# Side-chain replacements in a minibinder against a VOC family protein

A site built largely from β-strands asks a binder to satisfy exposed backbone groups while fitting the aromatic, aliphatic and charged side chains around them. Here that site belongs to a VOC family protein from Cellulomonadaceae, and its partner is a 63-residue minibinder. All structures and binding effects are computed, not measured, and may be mistaken.

Target sequence: MASPTVGFWELRVTDAETAAAFYTRVLGLVATPWEDQVLLSTPDGAPVGAIEQVAEAPPPDGFFRPTFDSDDLEADLAAVEAAGGTVTLPRSLISEEYGWWAAVTDPFGNRLQLSTSNPARDA

Starting binder sequence: SRPSYFWAIVYLPGKSGRIAPWVLVMDEEGNVLLVEVPSDDGEVTPKDLKEALDTFRAWRAAQ

Predicted starting complex, target first:
Amino acid sequence: MASPTVGFWELRVTDAETAAAFYTRVLGLVATPWEDQVLLSTPDGAPVGAIEQVAEAPPPDGFFRPTFDSDDLEADLAAVEAAGGTVTLPRSLISEEYGWWAAVTDPFGNRLQLSTSNPARDA
Amino acid sequence: SRPSYFWAIVYLPGKSGRIAPWVLVMDEEGNVLLVEVPSDDGEVTPKDLKEALDTFRAWRAAQ
Repeated sequence: MASPTVGFWELRVTDAETAAAFYTRVLGLVATPWEDQVLLSTPDGAPVGAIEQVAEAPPPDGFFRPTFDSDDLEADLAAVEAAGGTVTLPRSLISEEYGWWAAVTDPFGNRLQLSTSNPARDA
Repeated sequence: SRPSYFWAIVYLPGKSGRIAPWVLVMDEEGNVLLVEVPSDDGEVTPKDLKEALDTFRAWRAAQ
């Protein structure tokens, strides 16, 4: 049996417009209406996930914290803060081979990571 | 070139039976391993992540 891969991510929030603005800005995704939800896709049209607006969101301590690639980690971390999120772990070295990661929360407290193979741009 | 892995932090029962952090690692071939993080406070550090990725690579090499 072949090992599964991550094919689609779903997020439930109290304000889908704010969530869409955050994830499109931070991850470079495109948000489009899809049934009663918002579909998140890559610019090339590959589906990534969906945002469902709910009256009361589940607790944000979530057992699953996905990691997304970042080409410019500092720009993405600045975008996180500008879009109402929080950086909980700044750029941290994993190793020379594996690169760097950072941890953030979205405006709803959902936790995720960003990772990159690109060194920090000079200040 | 840099190895391409998907990874995530997942909270599941550890070997003690208590909820513990794990690093889920998956490569482009779809091989998956869950690596338990020895954590007292539930946080995954950069060192923990490196060790989890190294564990995945050793496991893959033994396949």

At the outset, the binder's first strand pairs with target F63, R65 and T67, while its helix lies against target I94, Y98 and W101. Each mutant is built from and compared with the reference, the best design up to that point. Replacements are always in the binder.

## R2K and D54E

The R2K/D54E mutant is predicted to bind the target less well, and the reference stands. In the reference, binder loop residue R2 rests against target S117, and helix residue D54 hydrogen-bonds to target Y98. Both replacements preserve charge, so side-chain shape or reach may matter, but the mutant cannot be placed reliably and the effects cannot be separated.

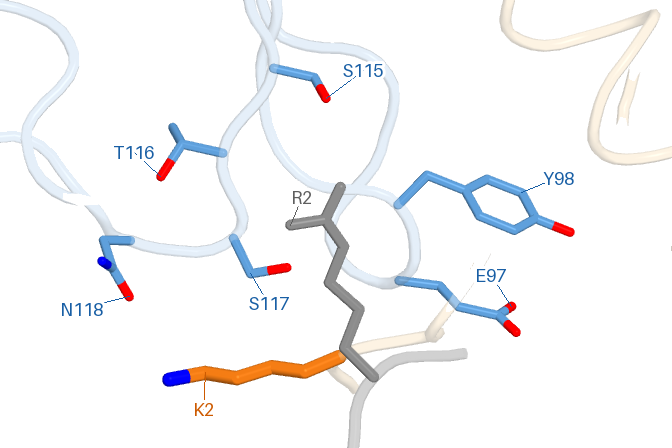
R2K near target S115, T116 and S117, with the old side chain gray, the new one orange and target residues blue. Here and below, any dashes link polar atoms that lie close in one sampled model; the text goes by what most predictions agree on, which may be fewer bonds.

## Y11F and V44R

Together, Y11F and V44R make predicted binding far weaker, and neither is kept. Binder Y11 hydrogen-bonds to target R65, while binder V44, in a loop, grazes target W101. Phenylalanine removes a hydroxyl, and arginine adds bulk and charge near the indole. Either could be costly; no dependable model of the complex distinguishes them.

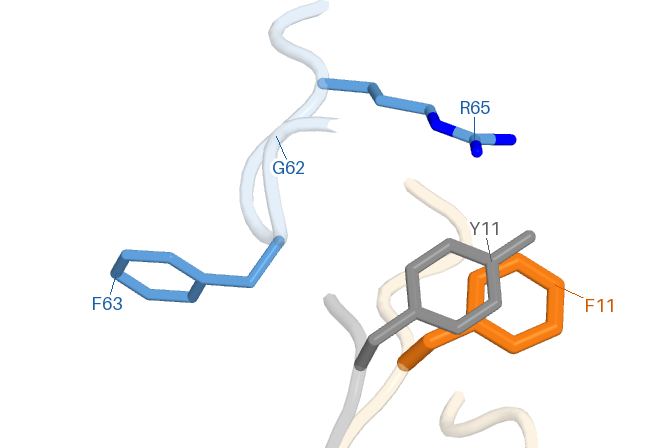
Y11F, overlaid on the earlier design's pose, beside target G62, F63 and R65.

## P46S

Carrying P46S, the binder is expected to bind the target far more readily. Proline at this helix position lies against target S92 and W101. Serine instead hydrogen-bonds to W101 and to the backbone of target L93, suggesting that a small hydroxyl satisfies polar groups that proline can only cover. This mutant becomes the reference.

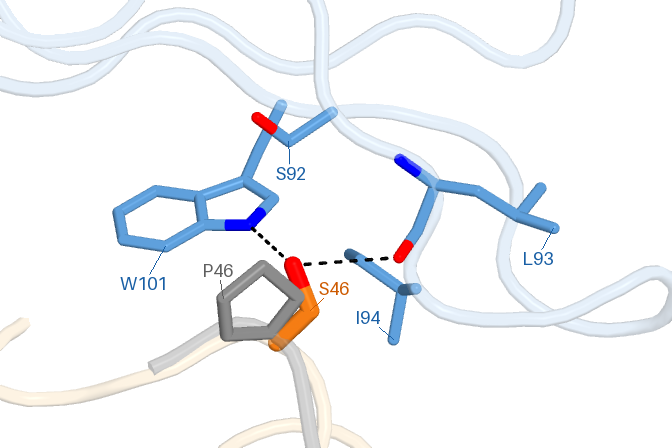
P46S among target S92, L93, I94 and W101.

## V10L and A58E

V10L with A58E gives a binder predicted to be on par with the reference, which is retained. Leucine in the first strand meets target F64 just as valine does, and helix position 58 has no lasting target contact in either form. A new backbone hydrogen bond between binder L53 and target Y98 brings no evident advantage.

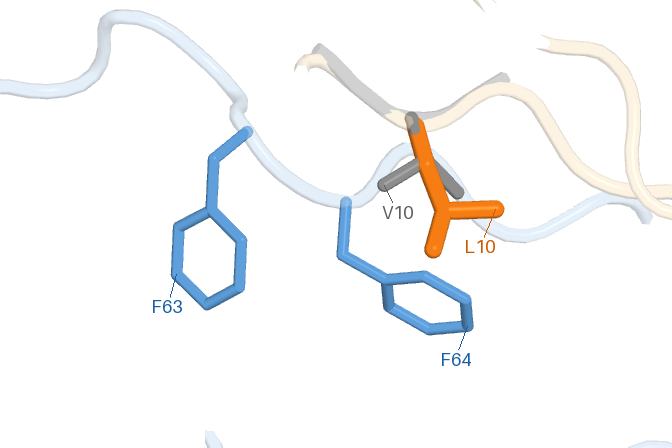
V10L beside target F63 and F64.

## S46R

With S46R in place, the binder is predicted to fall far short of the reference, so serine stays. The mutant has no trustworthy bound arrangement. Arginine is probably too long for the space where serine hydrogen-bonds to target W101 and the L93 backbone.

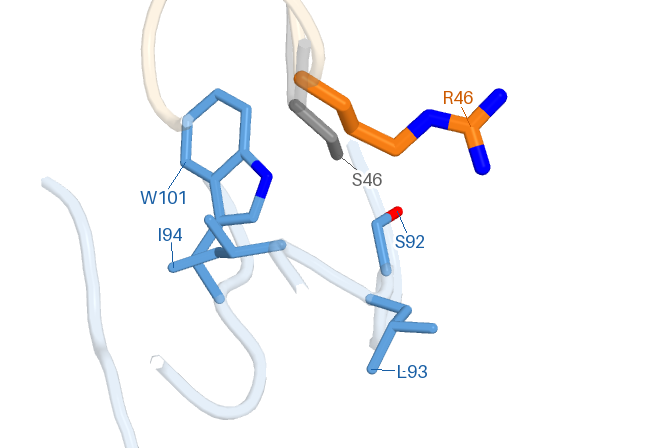
S46R with target S92, L93, I94 and W101.

## S46L and D54W

The S46L/D54W mutant binds far worse in the calculations and is set aside. Leucine lacks the hydroxyl that reaches target L93 and W101, while tryptophan substitutes a bulky ring for the carboxylate beside target Y98. Both plausibly disrupt the helix's polar contacts, although no reliable complex emerges and neither can be blamed alone.

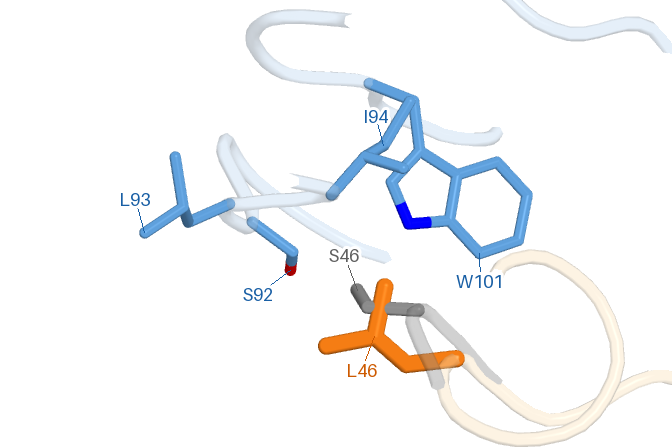
S46L beside target S92, L93, I94 and W101.

## E43Y

E43Y weakens predicted binding and is not carried forward. Glutamate in this binder loop forms a salt bridge with target R111, whereas tyrosine finds no persistent partner. Losing the charge pair is the likely cost, since the neutral ring supplies no contact in exchange.

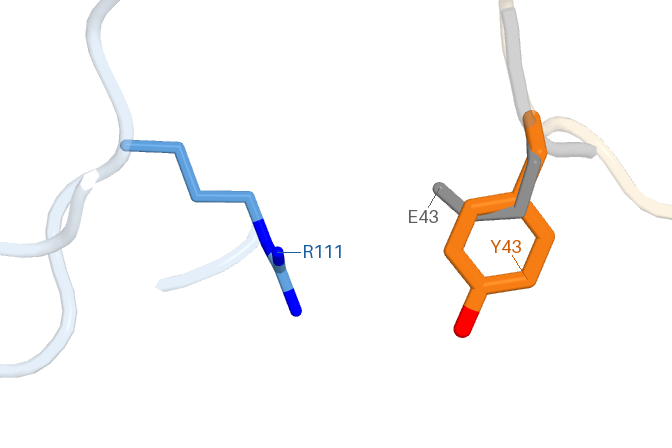
E43Y near target R111.

## I9Y and V44Y

Given I9Y and V44Y, the binder is expected to bind far less readily, leaving the reference unchanged. Binder I9 pairs its backbone with target R65 and fits against R65 and Q113; binder V44 only brushes target W101. A tyrosine could crowd either location, but this remains conjecture because the mutant's placement is uncertain.

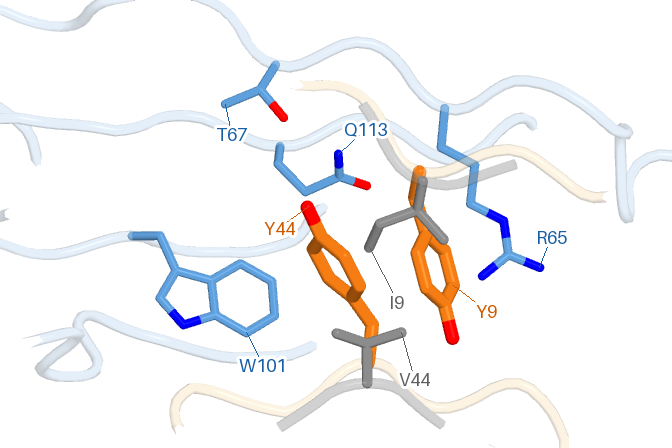
I9Y and V44Y with target R65, T67, W101 and Q113.

## L49I

L49I yields a binder modelled as level with the reference, and leucine is retained. Either isomer on the helix covers target I94 and W101, consistent with a hydrophobic patch tolerant of different branching. Elsewhere, binder W7 gains backbone pairing with target T67, while binder Y5 loses contact with target Y98.

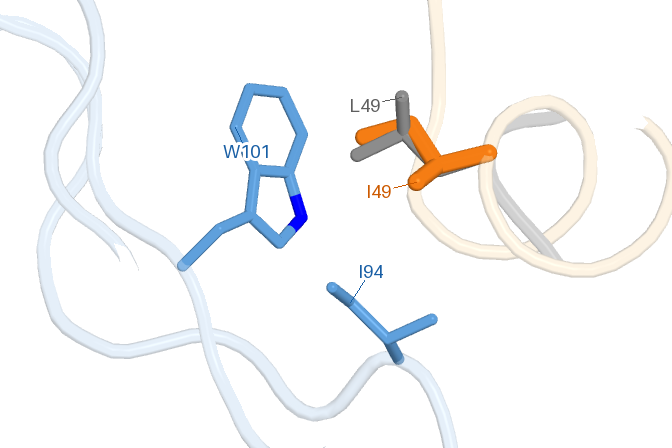
L49I beside target I94 and W101.

## V32K and L53F

With V32K and L53F in place, the binder is predicted to outbind the reference, and both are carried forward. On the helix, L53 touches target Y98, whereas F53 also reaches target I94. Binder W7 gains backbone pairing with target T67, and binder L24 meets target V6. Position 32, in the third strand, makes no sustained target contact before or after, so the broader aromatic surface is a plausible explanation, though it is not tested alone.

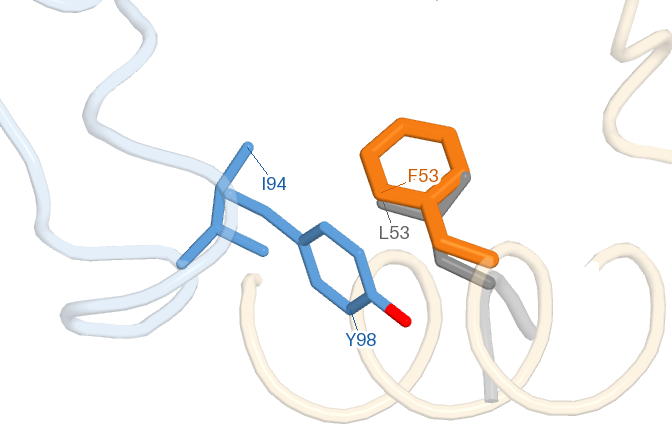
L53F beside target I94 and Y98.

## D54R

The D54R mutant is predicted to bind worse and is discarded. Aspartate on the helix lies against target Y98 and hydrogen-bonds to it, while arginine hardly meets it. Binder K50 also loses its contact with Y98, and binder W7 its backbone pairing with target T67. A short acceptor seems to suit this tyrosine, in keeping with the poorer mutants containing D54E or D54W.

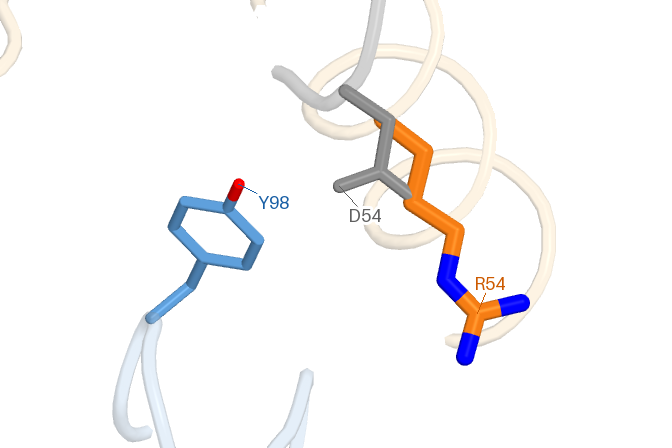
D54R near target Y98.

## R57K

R57K makes no appreciable difference to computed binding, so the reference keeps arginine. Both residues form a salt bridge from the helix to target E97, which apparently accepts either form of positive charge.

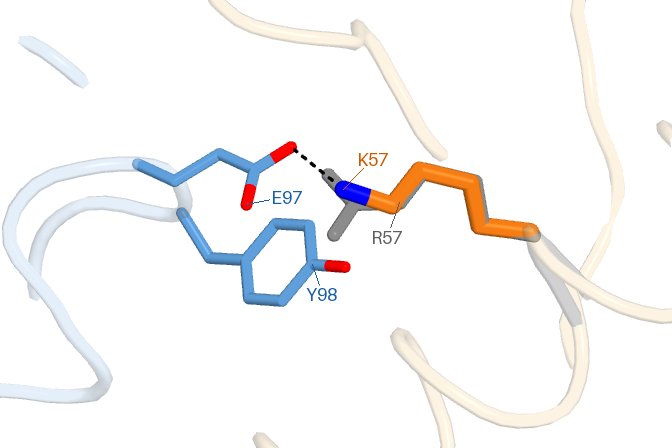
R57K with target E97 and Y98.

## P3Q and Y11N

Bearing P3Q and Y11N, the binder is expected to bind more readily and becomes the reference. In the N-terminal loop, P3 rests on target E97 and Y98. Q3 instead lies along target S115 and T116, hydrogen-bonding to target D69 and to both the side chain and backbone of S115.

In the first strand, N11 preserves the backbone pairing with target F63 and the hydrogen bond to target R65. It gives up tyrosine's packing against R65 but adds a hydrogen bond to the backbone of target G62. Both amides appear suited to these polar surroundings, although their shares of the gain are unresolved here.

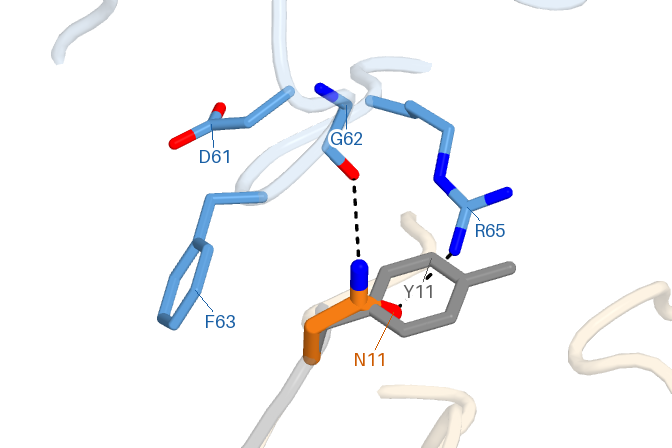
Y11N among target D61, G62, F63 and R65.

## V10L and N11Y

Combining V10L with N11Y gives a binder predicted to be poorer than the reference, and neither is adopted. Binder position 10 still contacts target F64, but tyrosine at 11 loses the bond to target G62 while regaining contact with the length of R65. Because V10L appears neutral in its earlier pairing, the loss probably reflects an advantage of asparagine at 11.

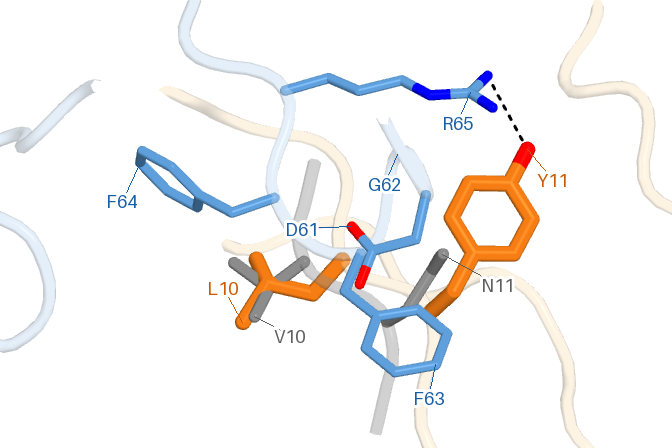
N11Y and V10L with target G62, F63, F64 and R65.

## R2S and S46P

With R2S and S46P in place, the modelled binder greatly underperforms the reference, which stands. Binder R2 has a backbone hydrogen bond to target S117, which S2 merely skims. Proline again exchanges the hydrogen bonds to target L93 and W101 for simple contact with S92 and W101, and binder D54 stops packing against target Y98. The large effect of P46S alone implicates proline, though R2S may contribute.

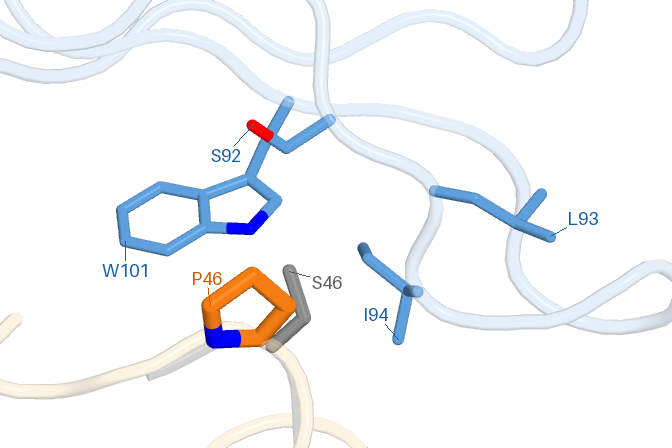
S46P among target S92, L93, I94 and W101.

## S1K and K50E

S1K and K50E together make predicted binding weaker and are not kept. Binder S1 hydrogen-bonds to target D69, D71 and S117, whereas K1 holds no stable contact despite the acidic residues there. On the helix, E50 lies against target S95 and Y98 as lysine does. The lost N-terminal network is the visible difference, but an effect of the charge reversal cannot be excluded.

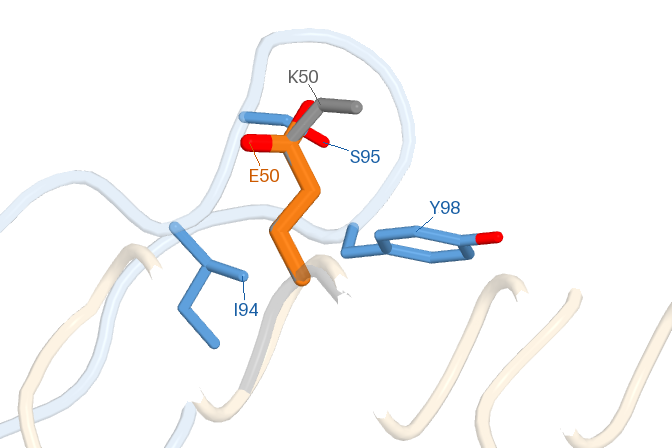
K50E beside target I94, S95 and Y98.

## The design with P3Q, Y11N, V32K, P46S and L53F

The best design overall carries these five replacements. It is predicted to bind far better than the starting binder, and its interface is modelled with confidence.

Its sequence is: SRQSYFWAIVNLPGKSGRIAPWVLVMDEEGNKLLVEVPSDDGEVTSKDLKEAFDTFRAWRAAQ

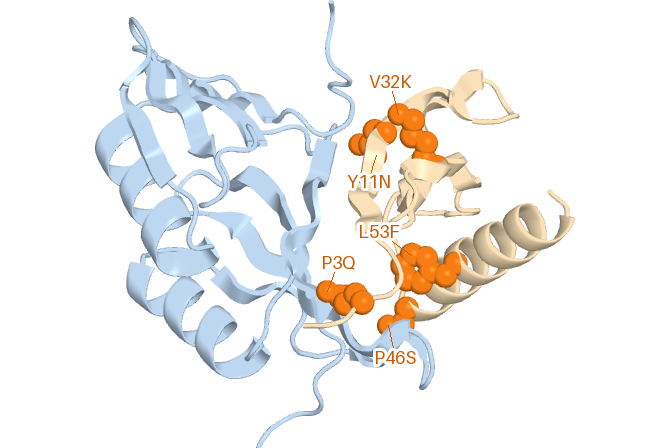
The whole complex, with the target pale blue, the binder pale orange and side chains that differ from the start as orange spheres.

## What the target asks of a binder

The predictions favor a strand at binder positions 7 to 11 that pairs with the target backbone. Binder W7 and I9 supply hydrophobic contact, position 10 appears to accept valine or leucine, and asparagine seems preferable at 11, where it reaches target G62. At the N-terminus, the favored design uses neutral polar S1 and Q3, flanking R2, to engage target D69, S115 and S117.

On the helix, the clearest preference is for a small hydrogen-bonding serine at 46, facing target L93 and W101. The predictions also favor an aliphatic residue at 49, probably phenylalanine at 53, and aspartate at 54 against target Y98, along with a loop glutamate at 43 opposite target R111. Arginine and lysine serve about equally at 57.

They disfavor proline or large side chains at 46, longer replacements at 54 and loss of the acid at 43. Added bulk at 9 or 44 also warrants caution, although that evidence comes only from paired replacements.